Antibody Fv designs against ribosomal protein eS24

The starting design was an antibody Fv that sat with both its heavy and light chains against small ribosomal subunit protein eS24 from a Thermoprotei archaeon. All structures and binding outcomes described here came from a predictive model, and none was measured.

Target sequence: MERPYQVDIKEDRVNKLLGRREVKLIIRHEFRGTPSRRDVKEILSKIFDIPPENIYIRRIETIYGSCISEVHAHLYFDKERGEALEPEYIKERDRRGEEK

Starting design: VH: DVQLQESGPSLVKPSQTLSLTCSVTGDSITNQAWSWIRKFPGNRLEYMGYVYNPVSINYNPSLKSRISITRDTSKNQYYLDLNSVTTEDTATYYCANRSGEYWGQGTLVTVSA VL: DIVLTQSPATLSVTPGNSVSLSCRASQSVNKFLHWYQQKSHESPRLLIKYATESMSGIPSRFSGSGSGTDFTLSINSVETEDFGMYFCQQTQSESRTFGGGTKLEIK

Structure prediction before any mutation:
């Protein structure tokens, strides 16, 4: 049985101009590896009640030698706006992580 | 499976604080945001608010001056405090996760002298 | 704030027939409209998420449609276990308001 991730939201702001929520969080993942981008999207989807496809992971950085990862994410109220605004490399990276 | 259970008094006097606990099992409380919802006589539902942590929290504006929703990650519980209650706060109180997938069974709280 | 108006307030139906329940929003909620069922002495049960997505374990006779301001919950071939209250909820705004409900009852 895997231990649940322990999550802490550090910043949560709405950017009305870009139609998105900008979030910074910490995930503690004791006895588990670094969370995948898919895992993080599912966690954020449950916390913010927004579809995973509306969520773009900007960065996941695991602190070396630790079970702590820092995450930056953008959550869009309109998926099409996210597809239009987010850089292609972010979208491609997220698709690759979901296929693993 | 995630399970939620409300606990607290069923009778509260006017002007006092209504305090309820929701106990969560089956997931870490930090993986979701958690809500309180109430149902008045006459089948009207009111969303009271949710908590994740002090940075990410929201209350129904109609309750904002009287409501506090908090959590205790070490106990995997979250709480409702509703100050200065009146008989109009008589309702069945539910805890639920923010997405609405998991609900407690509900607890009837009557506000009466 | 976003007001959800459900109609009709009461809907009487003979089991086996199909019905449609309406929820209208005072302003666009995009797809962030959800449907709940609540039977007597039970907690609300999420049926449909994001206007059209059926939750796991929900009978296929339930379906949702619409976007923006006009939404419909359809129940194909109503069964006796389906009688009860139905509520829509929007989550486009932080108030996350519920509609007033539709009571589905036996004719």
């Amino acid at each position: 049985m895997e231990r649940p991730y322990q999550v802490d939201i550090k910043e949560d702001r709405v950017n009305k101009l870009l139609g998105r929520r900008e979030v910074k969080l910490i995930i503690r993942h004791e006895f588990r590896g670094t969370p995948s981008r898919r895992d993080v999207k599912e966690i954020l989807s449950k916390i913010f009640d927004i579809p995973p496809e509306n969520i773009y992971i900007r960065r996941i950085e695991t602190i070396y030698g630790s079970c702590i990862s820092e995450v930056h994410a953008h959550l869009y109220f309109d998926k099409e706006r996210g597809e239009a605004l987010e850089p292609e490399y972010i979208k491609e990276r997220d698709r690759r992580g979901e296929e693993k | 499976d995630v399970q939620l259970q409300e606990s607290g008094p069923s009778l509260v006097k006017p002007s006092q604080t209504l305090s309820l606990t929701c106990s969560v099992t089956g997931d870490s409380i930090t993986n979701q945001a958690w809500s309180w919802i109430r149902k008045f006589p006459g089948n009207r539902l009111e969303y009271m608010g949710y908590v994740y942590n002090p940075v990410s929290i929201n209350y129904n504006p109609s309750l904002k001056s009287r409501i506090s929703i908090t959590r205790d990650t070490s106990k995997n519980q979250y709480y409702l405090d509703l100050n200065s209650v009146t008989t109009e706060d008589t309702a069945t109180y539910y805890c639920a996760n923010r997405s609405g997938e998991y609900w407690g069974q509900g607890t009837l709280v009557t506000v009466s002298a | 704030d976003i007001v959800l108006t459900q109609s009709p307030a009461t809907l009487s139906v003979t089991p086996g027939n199909s019905v449609s329940l309406s929820c209208r929003a005072s302003q666009s909620v995009n797809k962030f409209l959800h449907w709940y069922q609540q039977k007597s002495h039970e907690s609300p049960r999420l049926l449909i998420k994001y206007a059209t997505e059926s939750m796991s374990g929900i009978p296929s006779r339930f379906s949702g449609s619409g976007s923006g301001t006009d939404f419909t919950l359809s129940i194909n071939s109503v069964e006796t276990e389906d009688f009860g209250m139905y509520f829509c909820q929007q989550t486009q705004s932080e108030s996350r308001t519920f509609g007033g409900g539709t009571k589905l009852e036996i004719k």

Numbering is sequential along each chain, with no antibody scheme applied. Binder residues are marked heavy or light, and unmarked residues belong to the target.

Heavy CDR2 lay along the target strand from Val7 to Asp12, with heavy Tyr52 also reaching Ile47 in a helix. Light Phe32 and light Tyr50 covered Ile50 and Pro51 in the loop that follows this helix, and the former also met Phe77. Light Lys49 and light Arg96 formed salt bridges with Asp49.

Step 1. The swaps were heavy Tyr52→Phe + heavy Arg98→Asn + heavy Ser99→Asn + light Gln92→Ser. The tyrosine had hydrogen-bonded to the Val7 backbone, and the arginine had lain against Phe48 and Asp49, close to Arg21. The serine had grazed Asp49, while the glutamine had no lasting contact. Predicted binding was stronger, and this became the running best. Heavy Phe52 lay against Val7, Asp8, Ile9 and Ile47, heavy Asn98 hydrogen-bonded to the Ile47 backbone, heavy Asn99 met Asp49, and light Ser92 met Phe77. Relief of repulsion with Arg21 may have helped, though no swap was tested alone.

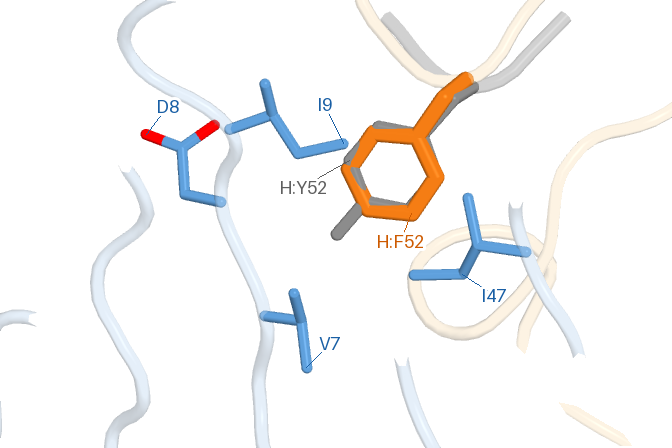
Heavy Tyr52→Phe, with the old side chain in gray, the new one in orange, and target Val7, Asp8, Ile9 and Ile47 in blue. Throughout, dashed lines are the polar contacts of just the one model drawn; only those that persist from model to model count as bonds in the text.

Step 2. Heavy Phe52→Asn + light Phe32→Leu replaced two rings, one between the strand and Ile47 and the other on Ile50, Pro51 and Phe77. The variant scored far below the running best. The binder shifted, with heavy Asn52 only brushing Ile9 and Ile47 and light Leu32 finding no stable partner. Losing hydrophobic cover at both patches probably unseated it.

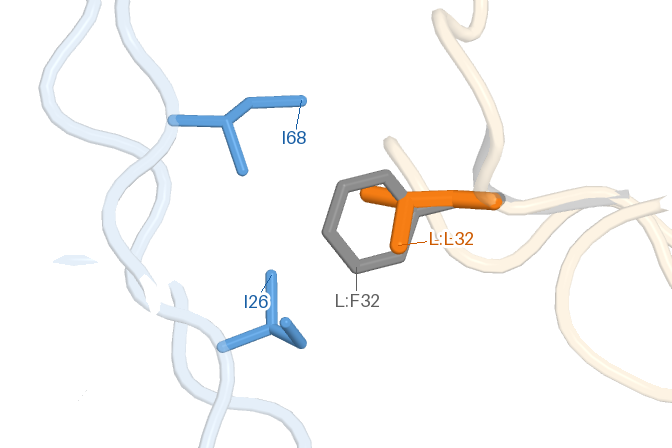
Light Phe32→Leu with target Ile26 and Ile68, the old binder laid onto the new pose.

Step 3. Heavy Gln32→Arg + light Phe32→Trp + light Ser92→Arg enlarged residues that had touched Lys46, the Ile50/Pro51/Phe77 patch and Phe77, respectively. By the model, this design was far less likely to bind. It could not be placed reliably, so explanations remained tentative: an arginine may have repelled Lys46, or the added bulk may have crowded Phe77.

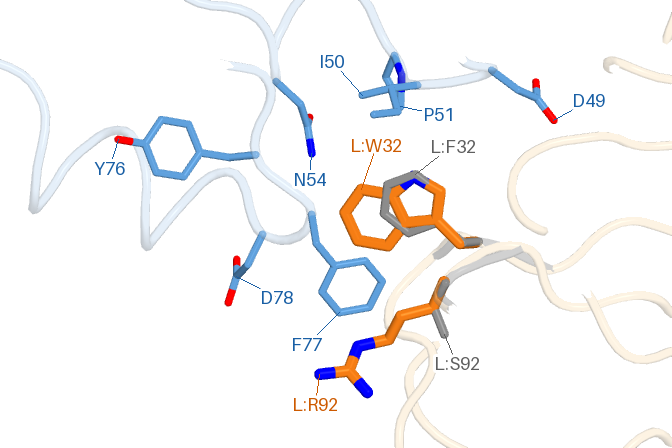
Light Phe32→Trp + light Ser92→Arg, laid onto the earlier pose beside target Ile50, Pro51 and Phe77.

Step 4. Next came heavy Ala33→Pro + heavy Asn53→Asp + heavy Asn99→Ser + light Phe32→Asp. In that order, the old residues had touched Ile47, hydrogen-bonded to Asp8 and the Ile9 backbone, met Asp49, and covered the Pro51 patch. The set was predicted to be severely damaging, and no dependable pose emerged. A carboxylate facing Asp8 and another on a hydrophobic patch were plausible causes.

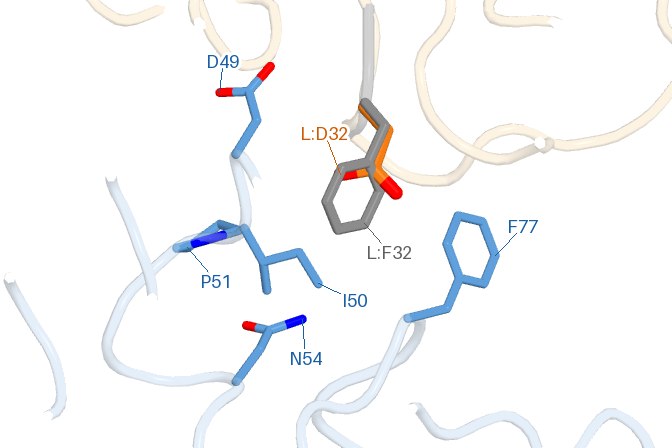
Light Phe32→Asp, laid onto the earlier pose beside target Asp49, Ile50, Pro51 and Phe77.

Step 5. This step combined heavy Tyr50→Asp + heavy Phe52→Trp + light Phe32→Gly + light Tyr50→Thr. The heavy tyrosine had skimmed Asp12, Arg21 and Phe48, and the phenylalanines had covered their hydrophobic patches. The light tyrosine had held the loop from Asp49 to Pro51 through packing and hydrogen bonds. Predicted binding was much weaker, and the binder's position was uncertain. Stripping three rings while enlarging a fourth probably spoiled the fit.

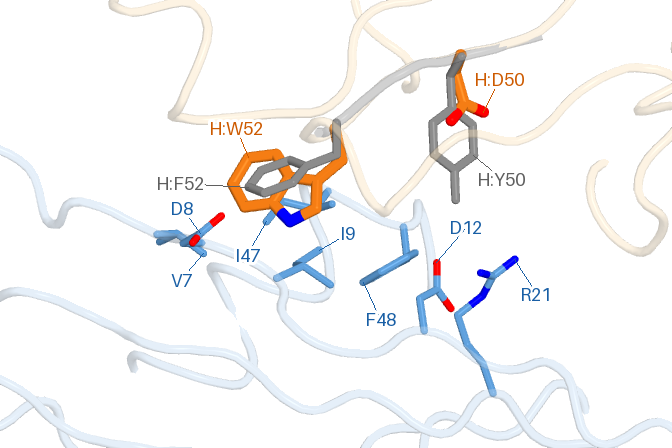
Heavy Phe52→Trp + heavy Tyr50→Asp, laid onto the earlier pose beside target Ile9, Asp12, Arg21, Ile47 and Phe48.

Step 6. Heavy Phe52→Leu + light Ser28→Ala changed the ring spanning Val7, Asp8, Ile9 and Ile47, and a serine at the edge of Phe77. The pair scored below the running best. Heavy Leu52 kept only the two isoleucines, light Ala28 made no lasting contact, and heavy Asn98 lost its hydrogen bond. Leucine seemed too small to cover the whole patch.

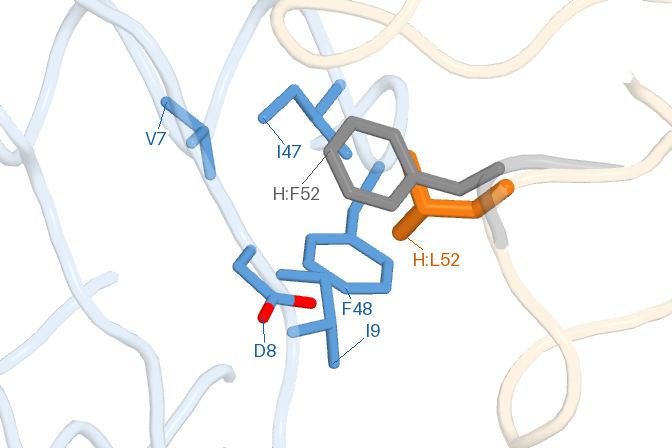
Heavy Phe52→Leu with target Val7, Asp8, Ile9, Ile47 and Phe48.

Step 7. In heavy Val55→Lys + light Ser93→Leu, the valine had rested on Glu11 and the serine had lacked a regular partner. The pair was predicted to be advantageous and was carried into the running best. Heavy Lys55 lay against Lys10, light Leu93 reached Phe77, and light Glu94 gained contact with Val14 and a salt bridge to Lys16. Closer packing of light CDR3 may have contributed, as may a positive charge near the acidic strand.

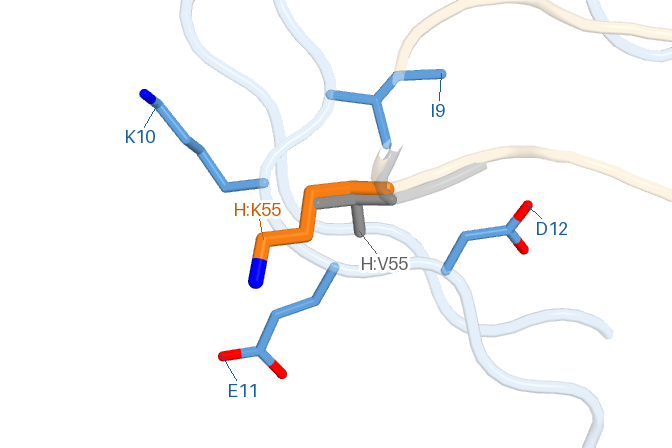
Heavy Val55→Lys with target Ile9, Lys10, Glu11 and Asp12.

Step 8. Heavy Asn31→Arg + light Phe32→Lys replaced an asparagine hydrogen-bonded to the backbone of Tyr5 and Val7, and the ring on the Pro51 patch. Predicted binding fell far below that of the running best. Heavy Arg31 touched Pro4 instead, light Lys32 bonded to the Phe77 backbone, and light Leu93 left Phe77. The new contacts apparently could not repay the lost hydrogen bonds and hydrophobic packing.

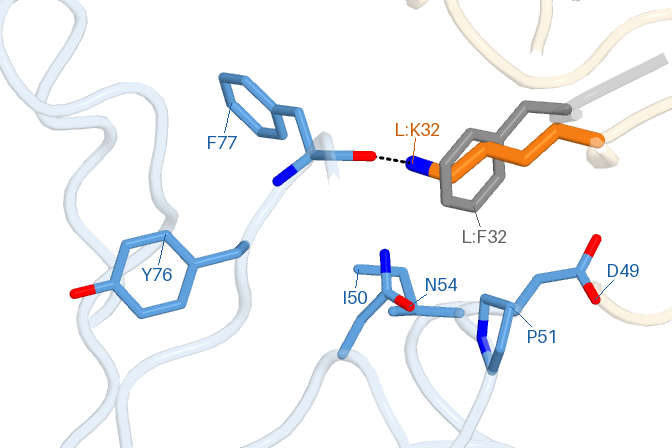
Light Phe32→Lys with target Ile50, Pro51, Asn54 and Phe77.

Step 9. Heavy Asn98→Ser + light Val29→Arg + light Asn30→Tyr + light Ser92→Thr altered loosely engaged positions. The heavy asparagine had by now only brushed Ile47 and Asp49, the valine had no stable contact, and the other two had grazed Phe77. The model rated the variant less likely to bind. The new side chains made marginal contacts at most, and light Arg96 lost its salt bridge to Asp49. That loss may have mattered, but the swapped positions themselves explained little.

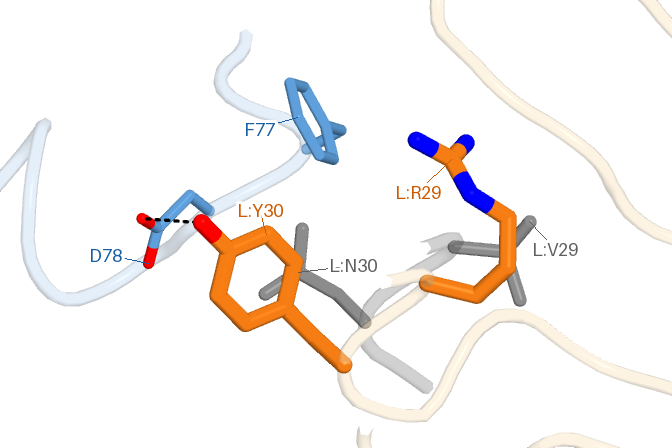
Light Asn30→Tyr + light Val29→Arg with target Phe77 and Asp78.

Step 10. The swaps were heavy Glu101→Leu + light Lys49→Asn + light Tyr50→Lys. The glutamate had lightly touched Lys46, the lysine had paired with Asp49, and the tyrosine had hydrogen-bonded to Asp49 and the loop backbone. Predicted binding was weaker. Light Lys50 formed its own salt bridge to Asp49 and touched Pro51, but the bridges from light Lys49, light Arg96 and light Lys31 were gone. One new charge pair was probably a poor substitute for that network.

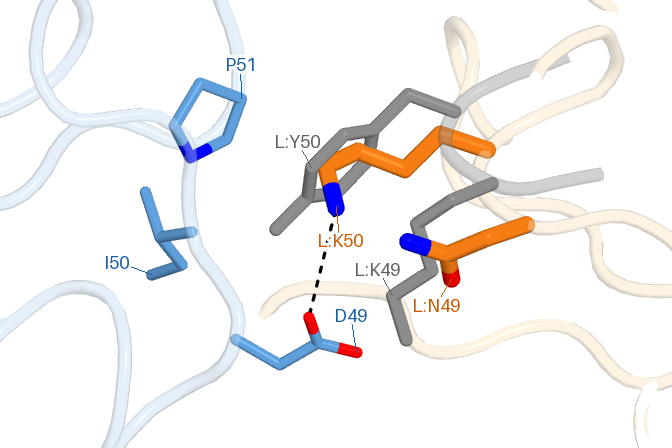
Light Tyr50→Lys + light Lys49→Asn with target Asp49, Ile50 and Pro51.

Step 11. Heavy Tyr50→Trp + light Thr91→Arg + light Arg96→Tyr changed a tyrosine skimming Asp12, Arg21 and Phe48, a threonine grazing Asp49, and an arginine paired with Asp49. The variant scored above the running best and replaced it. Heavy Trp50 pressed against Phe48, which light Tyr96 also brushed. Light Arg91 took over the pairing with Asp49, and light His34 added a hydrogen bond, though light Lys49 lost its bridge. Better cover of Phe48 and the rebuilt grip on Asp49 were both plausible contributors.

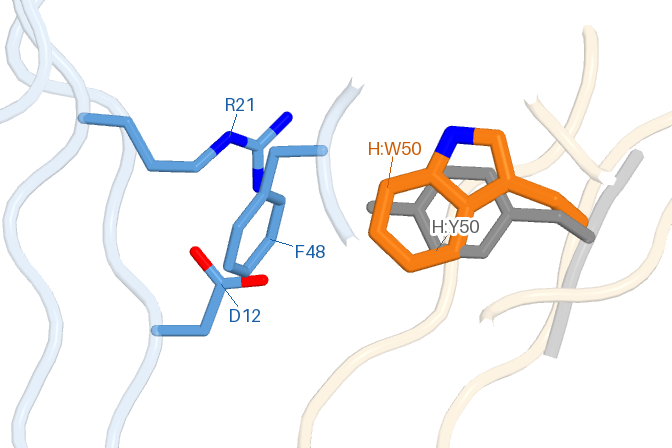
Heavy Tyr50→Trp with target Asp12, Arg21 and Phe48.

Step 12. Light Arg91→Thr + light Leu93→Ser restored two starting residues. The arginine had paired with Asp49, and the leucine had settled among Val14, Gly19, Arg20 and Phe77. The reversal was predicted to be highly damaging, and the model found no trustworthy placement. Earlier designs with this threonine and serine still had light Arg96, so leaving Asp49 without either arginine may have compounded the lost packing.

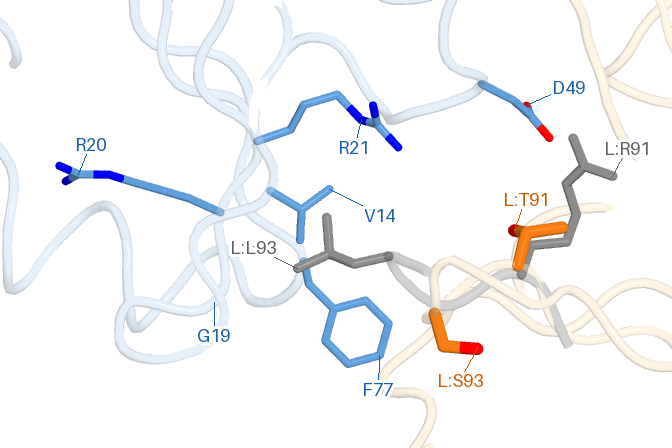
Light Leu93→Ser + light Arg91→Thr, laid onto the earlier pose beside target Val14, Gly19, Arg20, Asp49 and Phe77.

Step 13. Heavy Trp34→Leu + light Phe32→Met exchanged a tryptophan without lasting target contact and the ring on Ile50, Pro51 and Phe77. The pair was predicted to be tolerated, scoring about level, and the running best was unchanged. Heavy Leu34 stayed off the target, while light Met32 kept all three partners. A long, flexible hydrophobic side chain could apparently stand in for the ring.

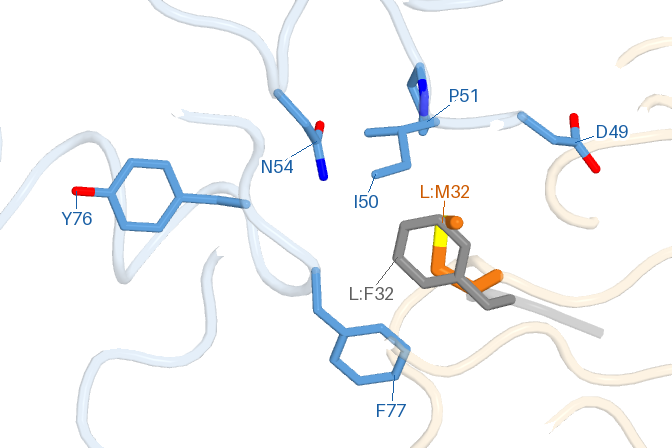
Light Phe32→Met with target Ile50, Pro51, Tyr76 and Phe77.

Step 14. Heavy Gln32→Ile + light Phe32→Met + light Glu94→Gln changed the same ring, a glutamine on Lys46, and a glutamate that had touched Val14 and paired with Lys16. Predicted binding was about the same, and the swaps were not kept. Light Met32 again covered its patch, heavy Ile32 left Lys46, and light Gln94 touched Lys16 without a salt bridge. The lost interactions with these lysines therefore seemed dispensable.

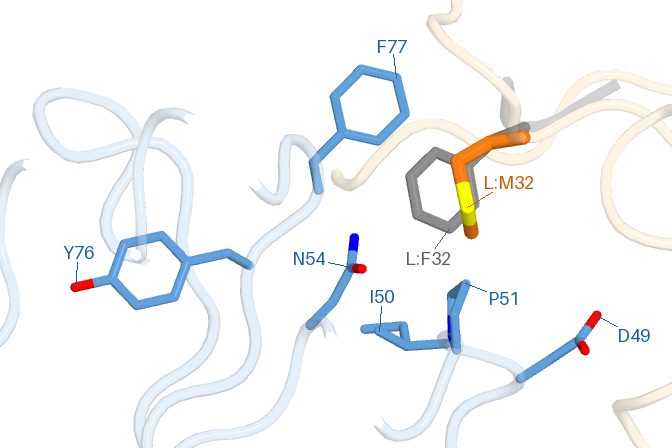
Light Phe32→Met beside target Asp49, Ile50, Pro51 and Phe77.

Step 15. Heavy Ser56→Ile + light Leu93→Phe enlarged a serine that had touched Ile9 and hydrogen-bonded to Asp12, and the leucine between Val14 and Phe77. By the model, the result was much less likely to bind. The pose moved: heavy Ile56 met Ile9, Asp12 and Phe48 without the hydrogen bond, light Phe93 held no stable contact, and bonds to the strand backbone were lost. One or both side chains were probably too bulky.

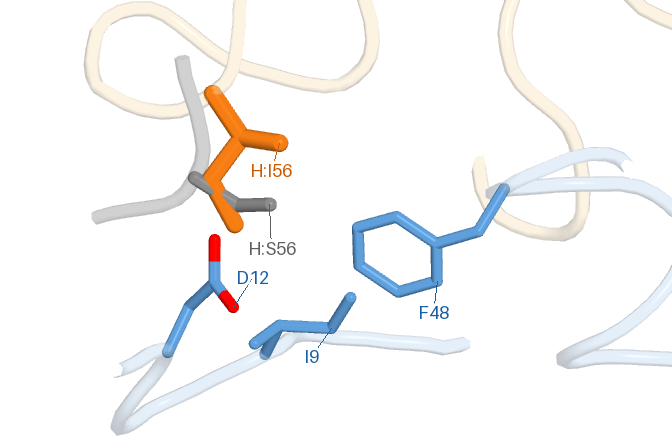
Heavy Ser56→Ile with target Ile9, Asp12 and Phe48.

Step 16. This step joined heavy Asn53→Ser + heavy Asn99→His + light Asn30→Arg + light Phe32→Tyr. The old residues had, respectively, hydrogen-bonded to Asp8 and the Ile9 backbone, touched Asp49, met Phe77 and Asp78, and covered the Pro51 patch. The design scored below the running best. Heavy His99 and light Tyr32 made new hydrogen bonds, and light Arg30 paired with Asp78. However, light Tyr32 left Ile50 and Pro51, and neither heavy Ser53 nor heavy Asn31 bonded to the strand. Those losses seemed to outweigh the polar gains.

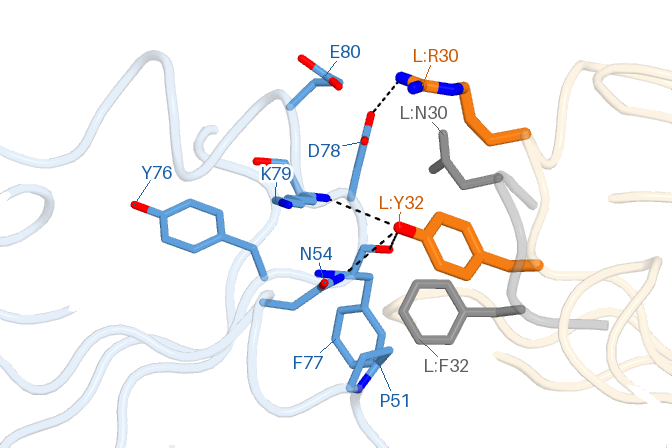
Light Phe32→Tyr + light Asn30→Arg with target Pro51, Asn54, Phe77, Asp78 and Lys79.

Step 17. Heavy Asp27→Pro + heavy Phe52→Val replaced an aspartate grazing Lys46 and the ring on Val7, Ile9 and Ile47. Predicted binding was weaker. Heavy Pro27 had no lasting contact and heavy Val52 reached only Ile47, again suggesting that a smaller side chain underfilled this site.

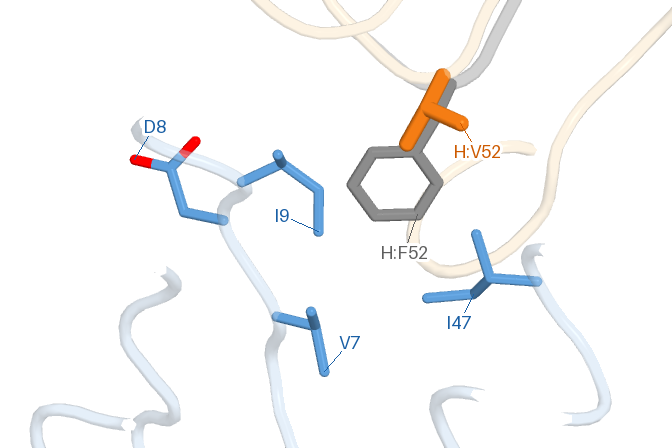
Heavy Phe52→Val with target Val7, Asp8, Ile9 and Ile47.

The overall best was the design from step 11, which carried the swaps of steps 1, 7 and 11. Its predicted binding was far stronger than that of the start, and its interface was modelled with confidence.

Final design: VH: DVQLQESGPSLVKPSQTLSLTCSVTGDSITNQAWSWIRKFPGNRLEYMGWVFNPKSINYNPSLKSRISITRDTSKNQYYLDLNSVTTEDTATYYCANNNGEYWGQGTLVTVSA VL: DIVLTQSPATLSVTPGNSVSLSCRASQSVNKFLHWYQQKSHESPRLLIKYATESMSGIPSRFSGSGSGTDFTLSINSVETEDFGMYFCQQRSLESYTFGGGTKLEIK

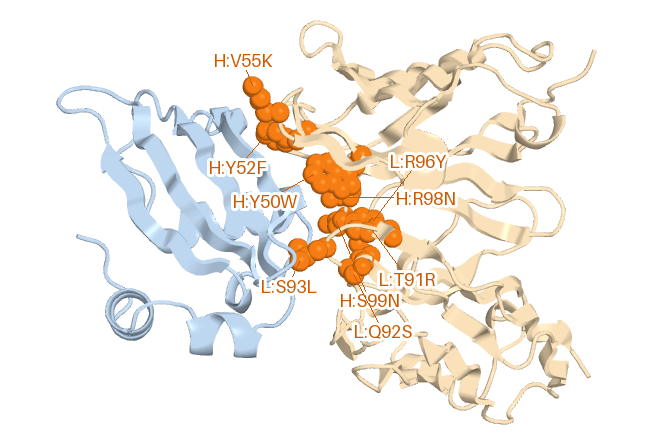
The whole final complex, with the target in pale blue, the binder in pale orange, and side chains that differ from the start as orange spheres.

Because swaps always came in groups, the preferences at single positions remained inferences. Along the target strand, the predictions favored heavy Phe52 over Val7, Ile9 and Ile47, with hydrogen bonds from the small polar side chains of heavy Asn31, heavy Asn53 and heavy Ser56. Around Phe77, they favored hydrophobic side chains of matching shape: light Phe32 or light Met32 toward Ile50 and Pro51, and light Leu93 toward Val14. Between these patches, they favored heavy Trp50 on Phe48 and a positive partner for Asp49, supplied by light Arg91 with hydrogen bonds from light Tyr50 and light His34.

The predictions disfavored designs that shrank or enlarged heavy Phe52, replaced light Leu93 with serine or phenylalanine, or replaced light Phe32 with anything tried other than methionine. They also went against designs that thinned the network around Asp49 or gave up hydrogen bonds to the strand backbone, even when new polar contacts appeared elsewhere.